User: The target is the SOS response-associated peptidase from Pseudomonas, with this sequence: MCGRFVQAAAPGAYVKPLSLQGELFGEVSDTQIERYNVAPSTAVWVLTSEEGGARSQTLRWGWAPHWVKGGKPPAINARAETLWTSKYWSAARHHRLIVPADGWYEWVAAEGKQPYYIHATNQAPLFFAAVGLYPTQTRVEQNDDGFAIVTGAADAGLLNIHDRRPLVLPPAVATEWLDNATPTERIEEIAALSGLAADAFTWHQVGKPVGNVKNQGESLIEAST

The starting minibinder is: LSFEDLLESYRELREEDPNSDIKSFEDFLDEVEEYYRYALGDDFDEEMQRLFDRFREEYKNRQ

The two are predicted to dock like this:
Amino acid sequence: MCGRFVQAAAPGAYVKPLSLQGELFGEVSDTQIERYNVAPSTAVWVLTSEEGGARSQTLRWGWAPHWVKGGKPPAINARAETLWTSKYWSAARHHRLIVPADGWYEWVAAEGKQPYYIHATNQAPLFFAAVGLYPTQTRVEQNDDGFAIVTGAADAGLLNIHDRRPLVLPPAVATEWLDNATPTERIEEIAALSGLAADAFTWHQVGKPVGNVKNQGESLIEAST
Amino acid sequence: LSFEDLLESYRELREEDPNSDIKSFEDFLDEVEEYYRYALGDDFDEEMQRLFDRFREEYKNRQ
């Protein structure tokens, strides 16, 4: 499961490796975001599907369909295996977005909940596949707008922390995910088969201060050994 | 956060979404707890842990 991540670069640095088609709506700043401890329920900078291109905007991490009542919190992850068949996702599954990140955190229970920072071996940005509801050219902002990160089964060799991991797409595949014209059959294939494998990632131990959601700063990703 | 609200939400989920990965109230509570653990971080304390443990026990007692 992905429940904490880093988004510290400037939006422009995340857009650059993508070959986005059509227009890019919304502001794309050159100012670093500097979020070293992104938590659920917070607004996150994202790239959303848009008629004629893509949109740069902020969106709450967490989503639930309107019929869910009674205190269940919004989902922060969507399981790729049921995304296409679960009624929970029926309103969101066709509204795709990409969550750019520098890496994410995992806690290893067998090591006394030791946090690790996971990032690309080549230091490239990560592109999380996501679904949700969000403002578009034809849809006004709603109170329940938000997103969930698509997850799959964890690969052998990815720390063996959880049975789940985020779906991380190569840049060209992330562009396909964003494109409204991409056929549903191809999107389902991407969700099942096109994520980066465990050998694309490396990791190191970080200090326990990352456990406090109020802590921020580059020191959070520093190796603790 | 109340047991009755969570149980009602679980029953609604099962009724509305038979294809959900959430197949039991215990799985439902695990997902709810995990959300709060990530969202609250270190502010998720022993009292919160005991609360979810009591919810699990209360459900078993109603079975």

Model: Every structure and every effect on binding described here is predicted by computation, not measured.

User: The first step is E12D+Y38N, one mutation in each of the binder's first two helices. What happens?

Model: The pair is predicted to be tolerated, and the starting design remains the running best. The shorter D12 loses the hydrogen bond from E12 to the target's K69 backbone. N38 keeps target G3 and P40 but gives up the tyrosine's contacts with M1, R4 and W107. The contacts don't explain why these losses cost so little.

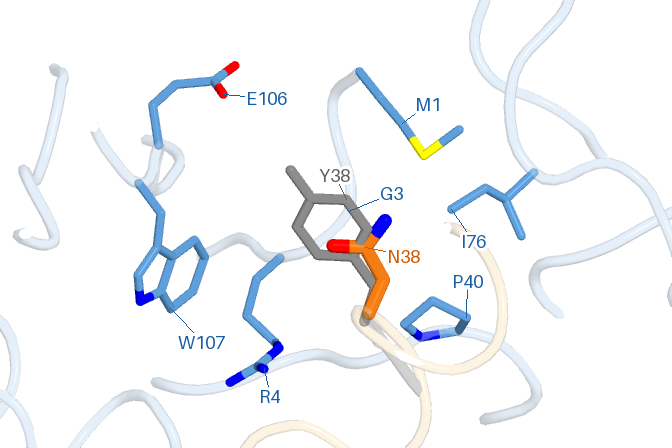
Y38N beside target M1, G3, R4, P40 and W107, with the old side chain gray, the new one orange and target residues blue. Only one of the repeated predictions is pictured each time, with dashes for its possible hydrogen bonds; the description keeps to bonds found in a majority of the models.

User: What about E16I+Y38L, in the same two helices?

Model: No real change in binding is predicted, so neither is kept. I16 still lies against target W67 but, lacking a charge, loses the salt bridge to K87. L38 preserves most of the tyrosine's contacts, except W107. Binder D43 gains a salt bridge to target K214, which may offset some losses, while binder D42 loosens its hold on G211 and N212.

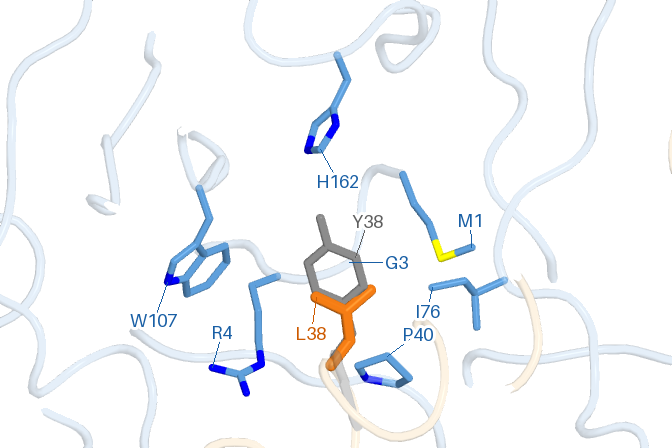
Y38L with target M1, G3, R4, P40 and W107.

User: How does L13N+E34T fare?

Model: It is level with the running best by the score and is set aside. In the first helix, polar N13 only grazes target W67, where leucine rested. In the second, T34 meets target M1 as glutamate did, and binder A39 picks up P40.

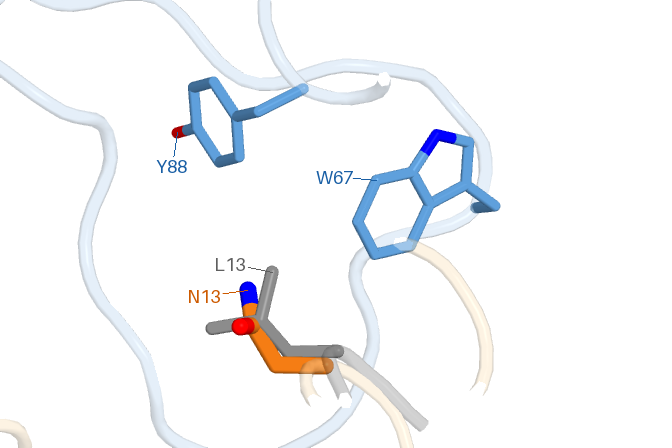
L13N near target W67 and Y88.

User: And D17S+D42E, both in binder loops?

Model: This design is predicted to bind more weakly and is dropped. S17 retains hydrogen bonds to target S86 and the K87 and Y88 backbone, but has no negative charge. The longer E42 still bonds to target N212 yet loses G211, including a backbone-to-backbone hydrogen bond. Binder L13 also shifts from W67 to Y88. Either mutation could be responsible.

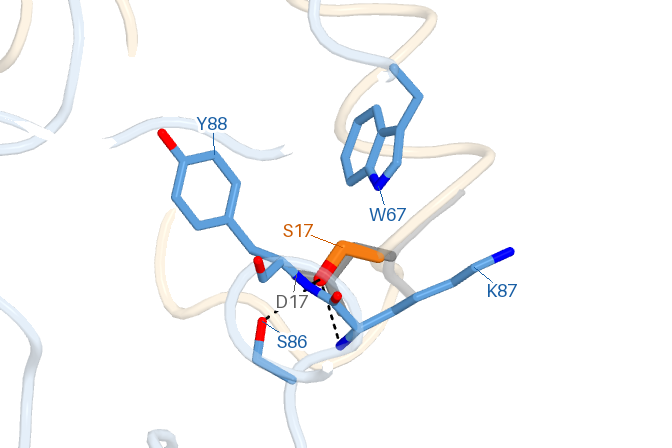
D17S with target W67, S86, K87 and Y88.

User: What does E31D+D42H do?

Model: Affinity is expected to stay much the same, and the running best stands. On the second helix, D31 forms a salt bridge with target K72, which E31 hardly reached. H42 loses the hydrogen bond to N212 but keeps the backbone bond to G211. That bond may matter more than the charge at 42, though the new salt bridge could be masking a cost.

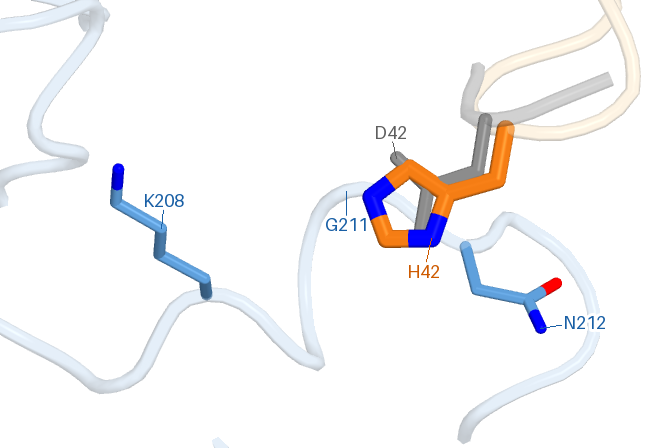
D42H with target K208, G211 and N212.

User: Next is G41S, in the loop after the second helix.

Model: It is predicted to be severely damaging and is discarded. G41 sits at the fringe of target R4, G211 and V213, and with serine there the binder can no longer be placed reliably on the target. Glycine may supply a backbone turn or a close fit that serine cannot, but that is an inference.

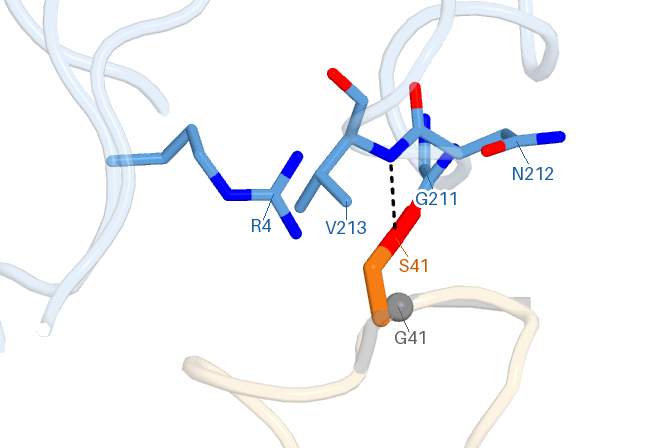
G41S near target R4, G211, N212 and V213.

User: What comes of F28Y, on the second helix?

Model: The prediction is neutral, so F28 stays. Either ring lies against target K72, and the added hydroxyl finds no hydrogen-bond partner on the target. New contacts from binder V32 to K72 and A39 to P40 bring no evident benefit.

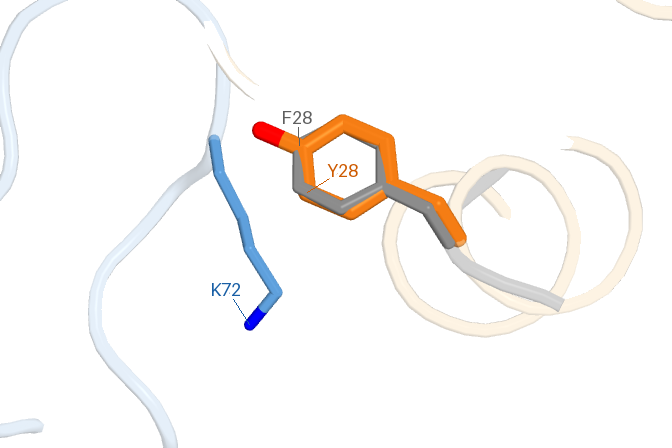
F28Y beside target K72.

User: And E12F, on the first helix?

Model: E12F is expected to enhance affinity, and it becomes the running best. The glutamate's hydrogen bond to the target's K69 backbone gives way to a phenyl ring against W67. Covering a tryptophan with another nonpolar group is a plausible source of the gain.

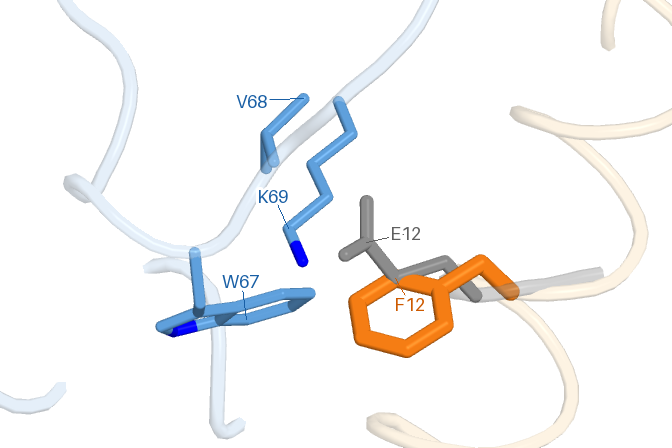
E12F with target W67, V68 and K69.

User: What if that position then changes again, with F12D?

Model: The mutation is predicted to be tolerated, and F12 is retained. Aspartate scarcely reaches target W67, yet the design holds its level. That casts doubt on the ring contact as the explanation for the previous step, and suggests position 12 accepts quite different side chains.

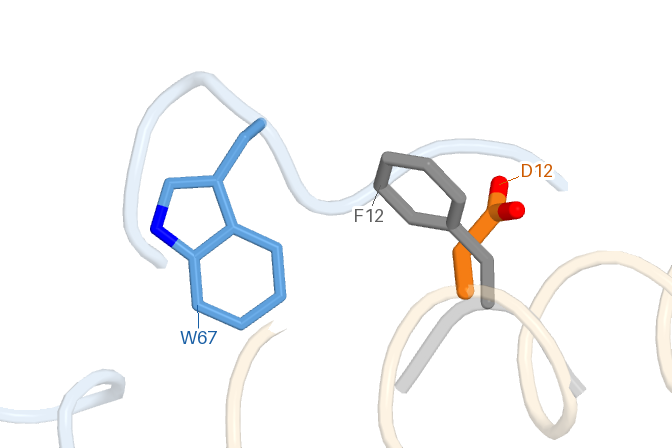
F12D near target W67.

User: How about L6G, early in the first helix?

Model: Predicted binding is essentially unchanged, and L6 stays. Leucine touches target G71, whereas glycine makes no lasting contact, so this nonpolar contact appears dispensable.

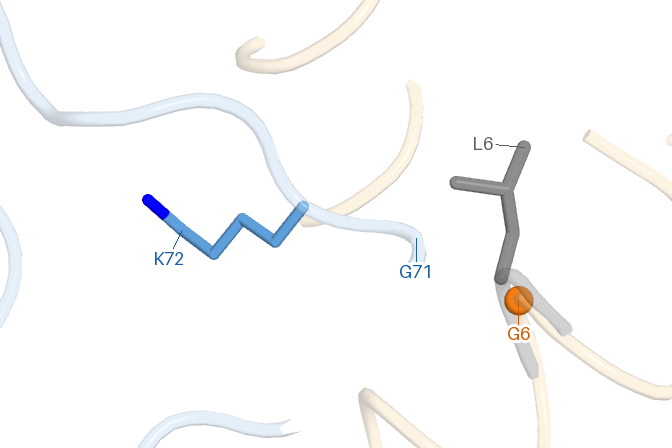
L6G near target G71 and K72.

User: What is the verdict on V32A+R37K, both on the second helix?

Model: The pair is inferior by the score and is not kept. A32 still meets target P73, but with less nonpolar surface to offer the proline ring, and binder Y35 now also reaches P74. K37 leaves a positive charge near target K113, just as arginine did. The smaller residue at 32 is a likely cause, though this step cannot separate the two.

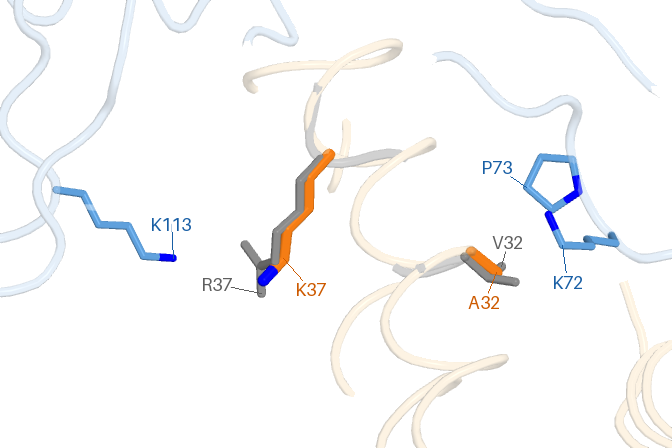
V32A+R37K with target K72, P73 and K113.

User: And F28W+E31Y, on the same helix?

Model: These are predicted to impair binding sharply, so both are rejected. W28 stays against target K72. In the running best, E31 forms a salt bridge with that lysine, and Y31 trades it for hydrogen bonds to the backbone of P73, P74 and A75. Meanwhile, binder L6 loses G71 and S9 loses a hydrogen bond to K69. The bulkier rings may disturb how this target loop sits against the first helix.

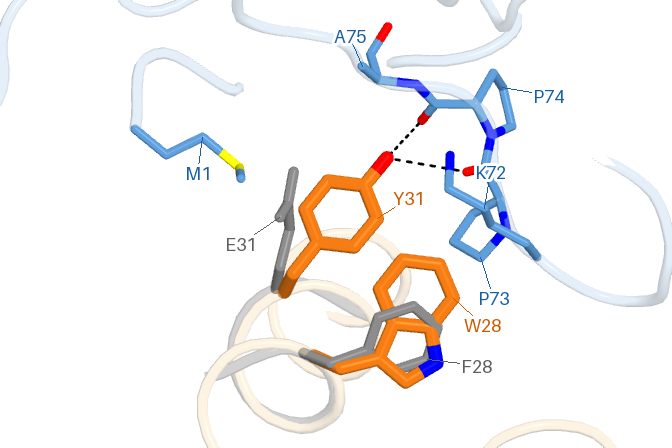
F28W+E31Y with target K72, P73, P74 and A75.

User: What happens with L13I+N19G, in the first helix and the loop after it?

Model: The design is predicted to bind more tightly and takes over as the running best. I13 contacts target V68 and K72 in place of W67, and binder F12 also leaves W67. G19 gives up a hydrogen bond to the target's T85 backbone. Elsewhere, binder D5 and S9 gain hydrogen bonds to the G71 backbone, and E8 meets G70. The first helix seems to settle more closely along that target loop, though neither mutation can take the credit alone.

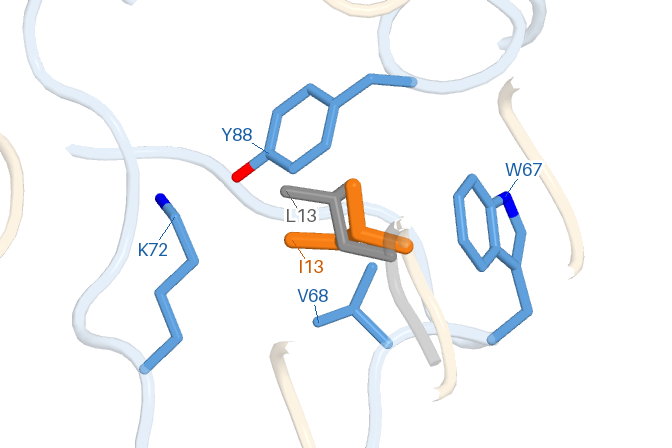
L13I with target W67, V68, K72 and Y88.

User: What does V32A do by itself?

Model: It is expected to reduce affinity, so valine stays. Alanine still touches target P73 and binder Y35 again reaches P74, but the contacts from E8 to G70 and A39 to P40 disappear. With the mutation isolated, it is reasonable to infer that valine's extra bulk helps seat the binder against the proline.

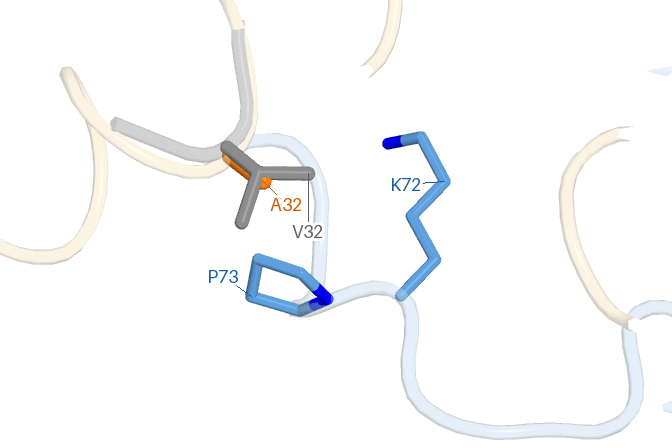
V32A beside target K72 and P73.

User: How does S9L+E34V turn out, with one mutation in each of those helices?

Model: A much weaker interaction is predicted, and the pair is dropped. S9 hydrogen-bonds to the target backbone at K69, G71 and K72, while leucine, with no hydroxyl, only leans on K72. Binder D5, L6 and E8 lose their contacts with that loop too, although F12 regains W67. V34 keeps target M1. Since threonine at 34 was tolerated in an earlier pair, S9L is the likelier cause.

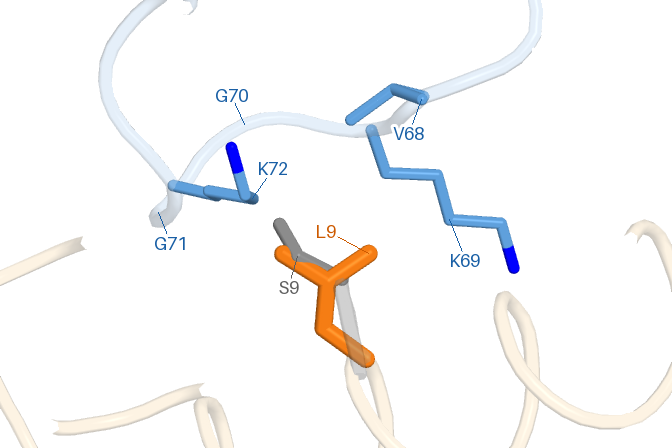
S9L with target V68, K69, G70, G71 and K72.

User: Now G19N+Y36I, in the first loop and the second helix?

Model: This is predicted to impair binding, and the running best is unchanged. N19 restores the hydrogen bond to the target's T85 backbone. However, I36 fails to hold the tyrosine's contact with target P73, and binder A39 loses P40. Less cover for P73 would fit the V32A result, but the return to asparagine may also contribute.

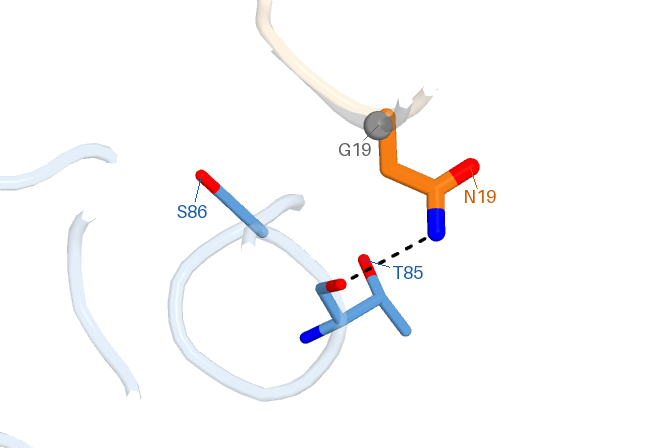
G19N near target T85 and S86.

User: What about D5G+F28L, in the first and second helices?

Model: The combination is predicted to be advantageous, and both mutations join the running best. G5 keeps the hydrogen bond to target G71, which runs between backbones and needs no side chain. L28 lies against K72 as phenylalanine did. The partners are the same, so the contacts don't explain the gain or show which mutation provides it.

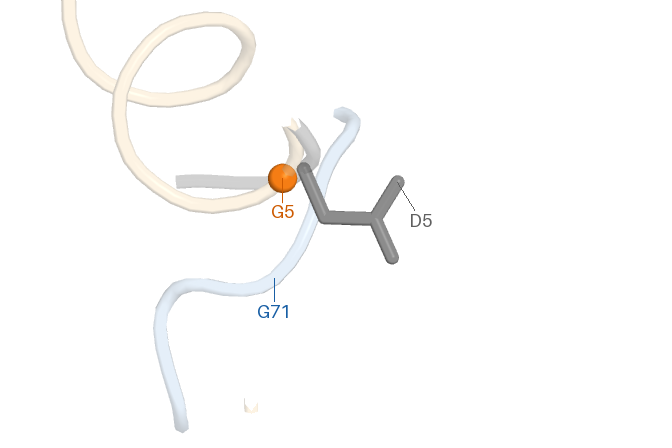
D5G beside target G71.

User: And E34M, on the second helix?

Model: It is neither superior nor inferior by the score, so E34 stays. Methionine touches target M1, as every residue tried here does, while binder Y38 loses a hydrogen bond to the M1 backbone. A nonpolar side chain at 34 offers no evident advantage.

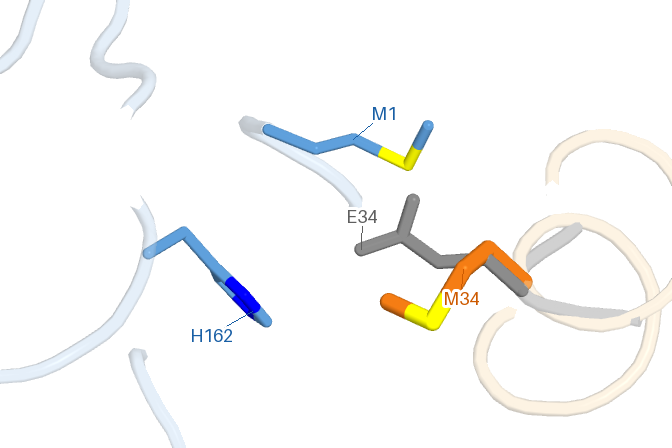
E34M with target M1 and H162.

User: Which design is best overall, and what does this target want from a binder?

Model: The best carries D5G+E12F+L13I+N19G+F28L. It is predicted to bind far more tightly than the start, with a confidently modelled interface. Its sequence is: LSFEGLLESYRFIREEDPGSDIKSFEDLLDEVEEYYRYALGDDFDEEMQRLFDRFREEYKNRQ

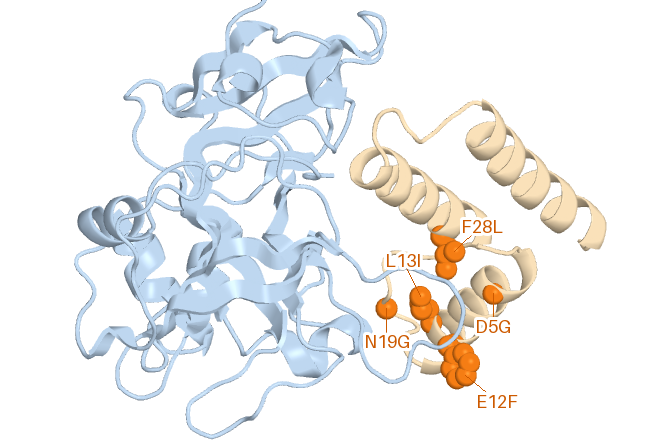
The final complex, with the target pale blue, the binder pale orange and side chains that differ from the start shown as orange spheres.

The predictions favor a binder that cradles the target's loop from W67 to P73. On the first helix, that means a small hydrogen-bonding side chain at 9, where serine engages the target backbone, and isoleucine at 13 against V68 and K72. On the second, they favor leucine at 28 and an acidic residue at 31 beside K72, with valine at 32 and tyrosines at 35 and 36 covering P73. Of these, only V32 has support from a mutation made alone.

In the binder's loops, they favor keeping G41, a residue at 42 that preserves the backbone bond to target G211, and D17 against S86 to Y88, with glycine at 19 as part of a beneficial pair. Positions 6, 12 and 34 look permissive, as does 38 despite its broad contact around the target's N-terminus.

The changes to avoid are serine at 41 and alanine at 32 and, on the evidence of pairs, leucine at 9, bulky rings added at 28 and 31 together, D17S+D42E and G19N+Y36I.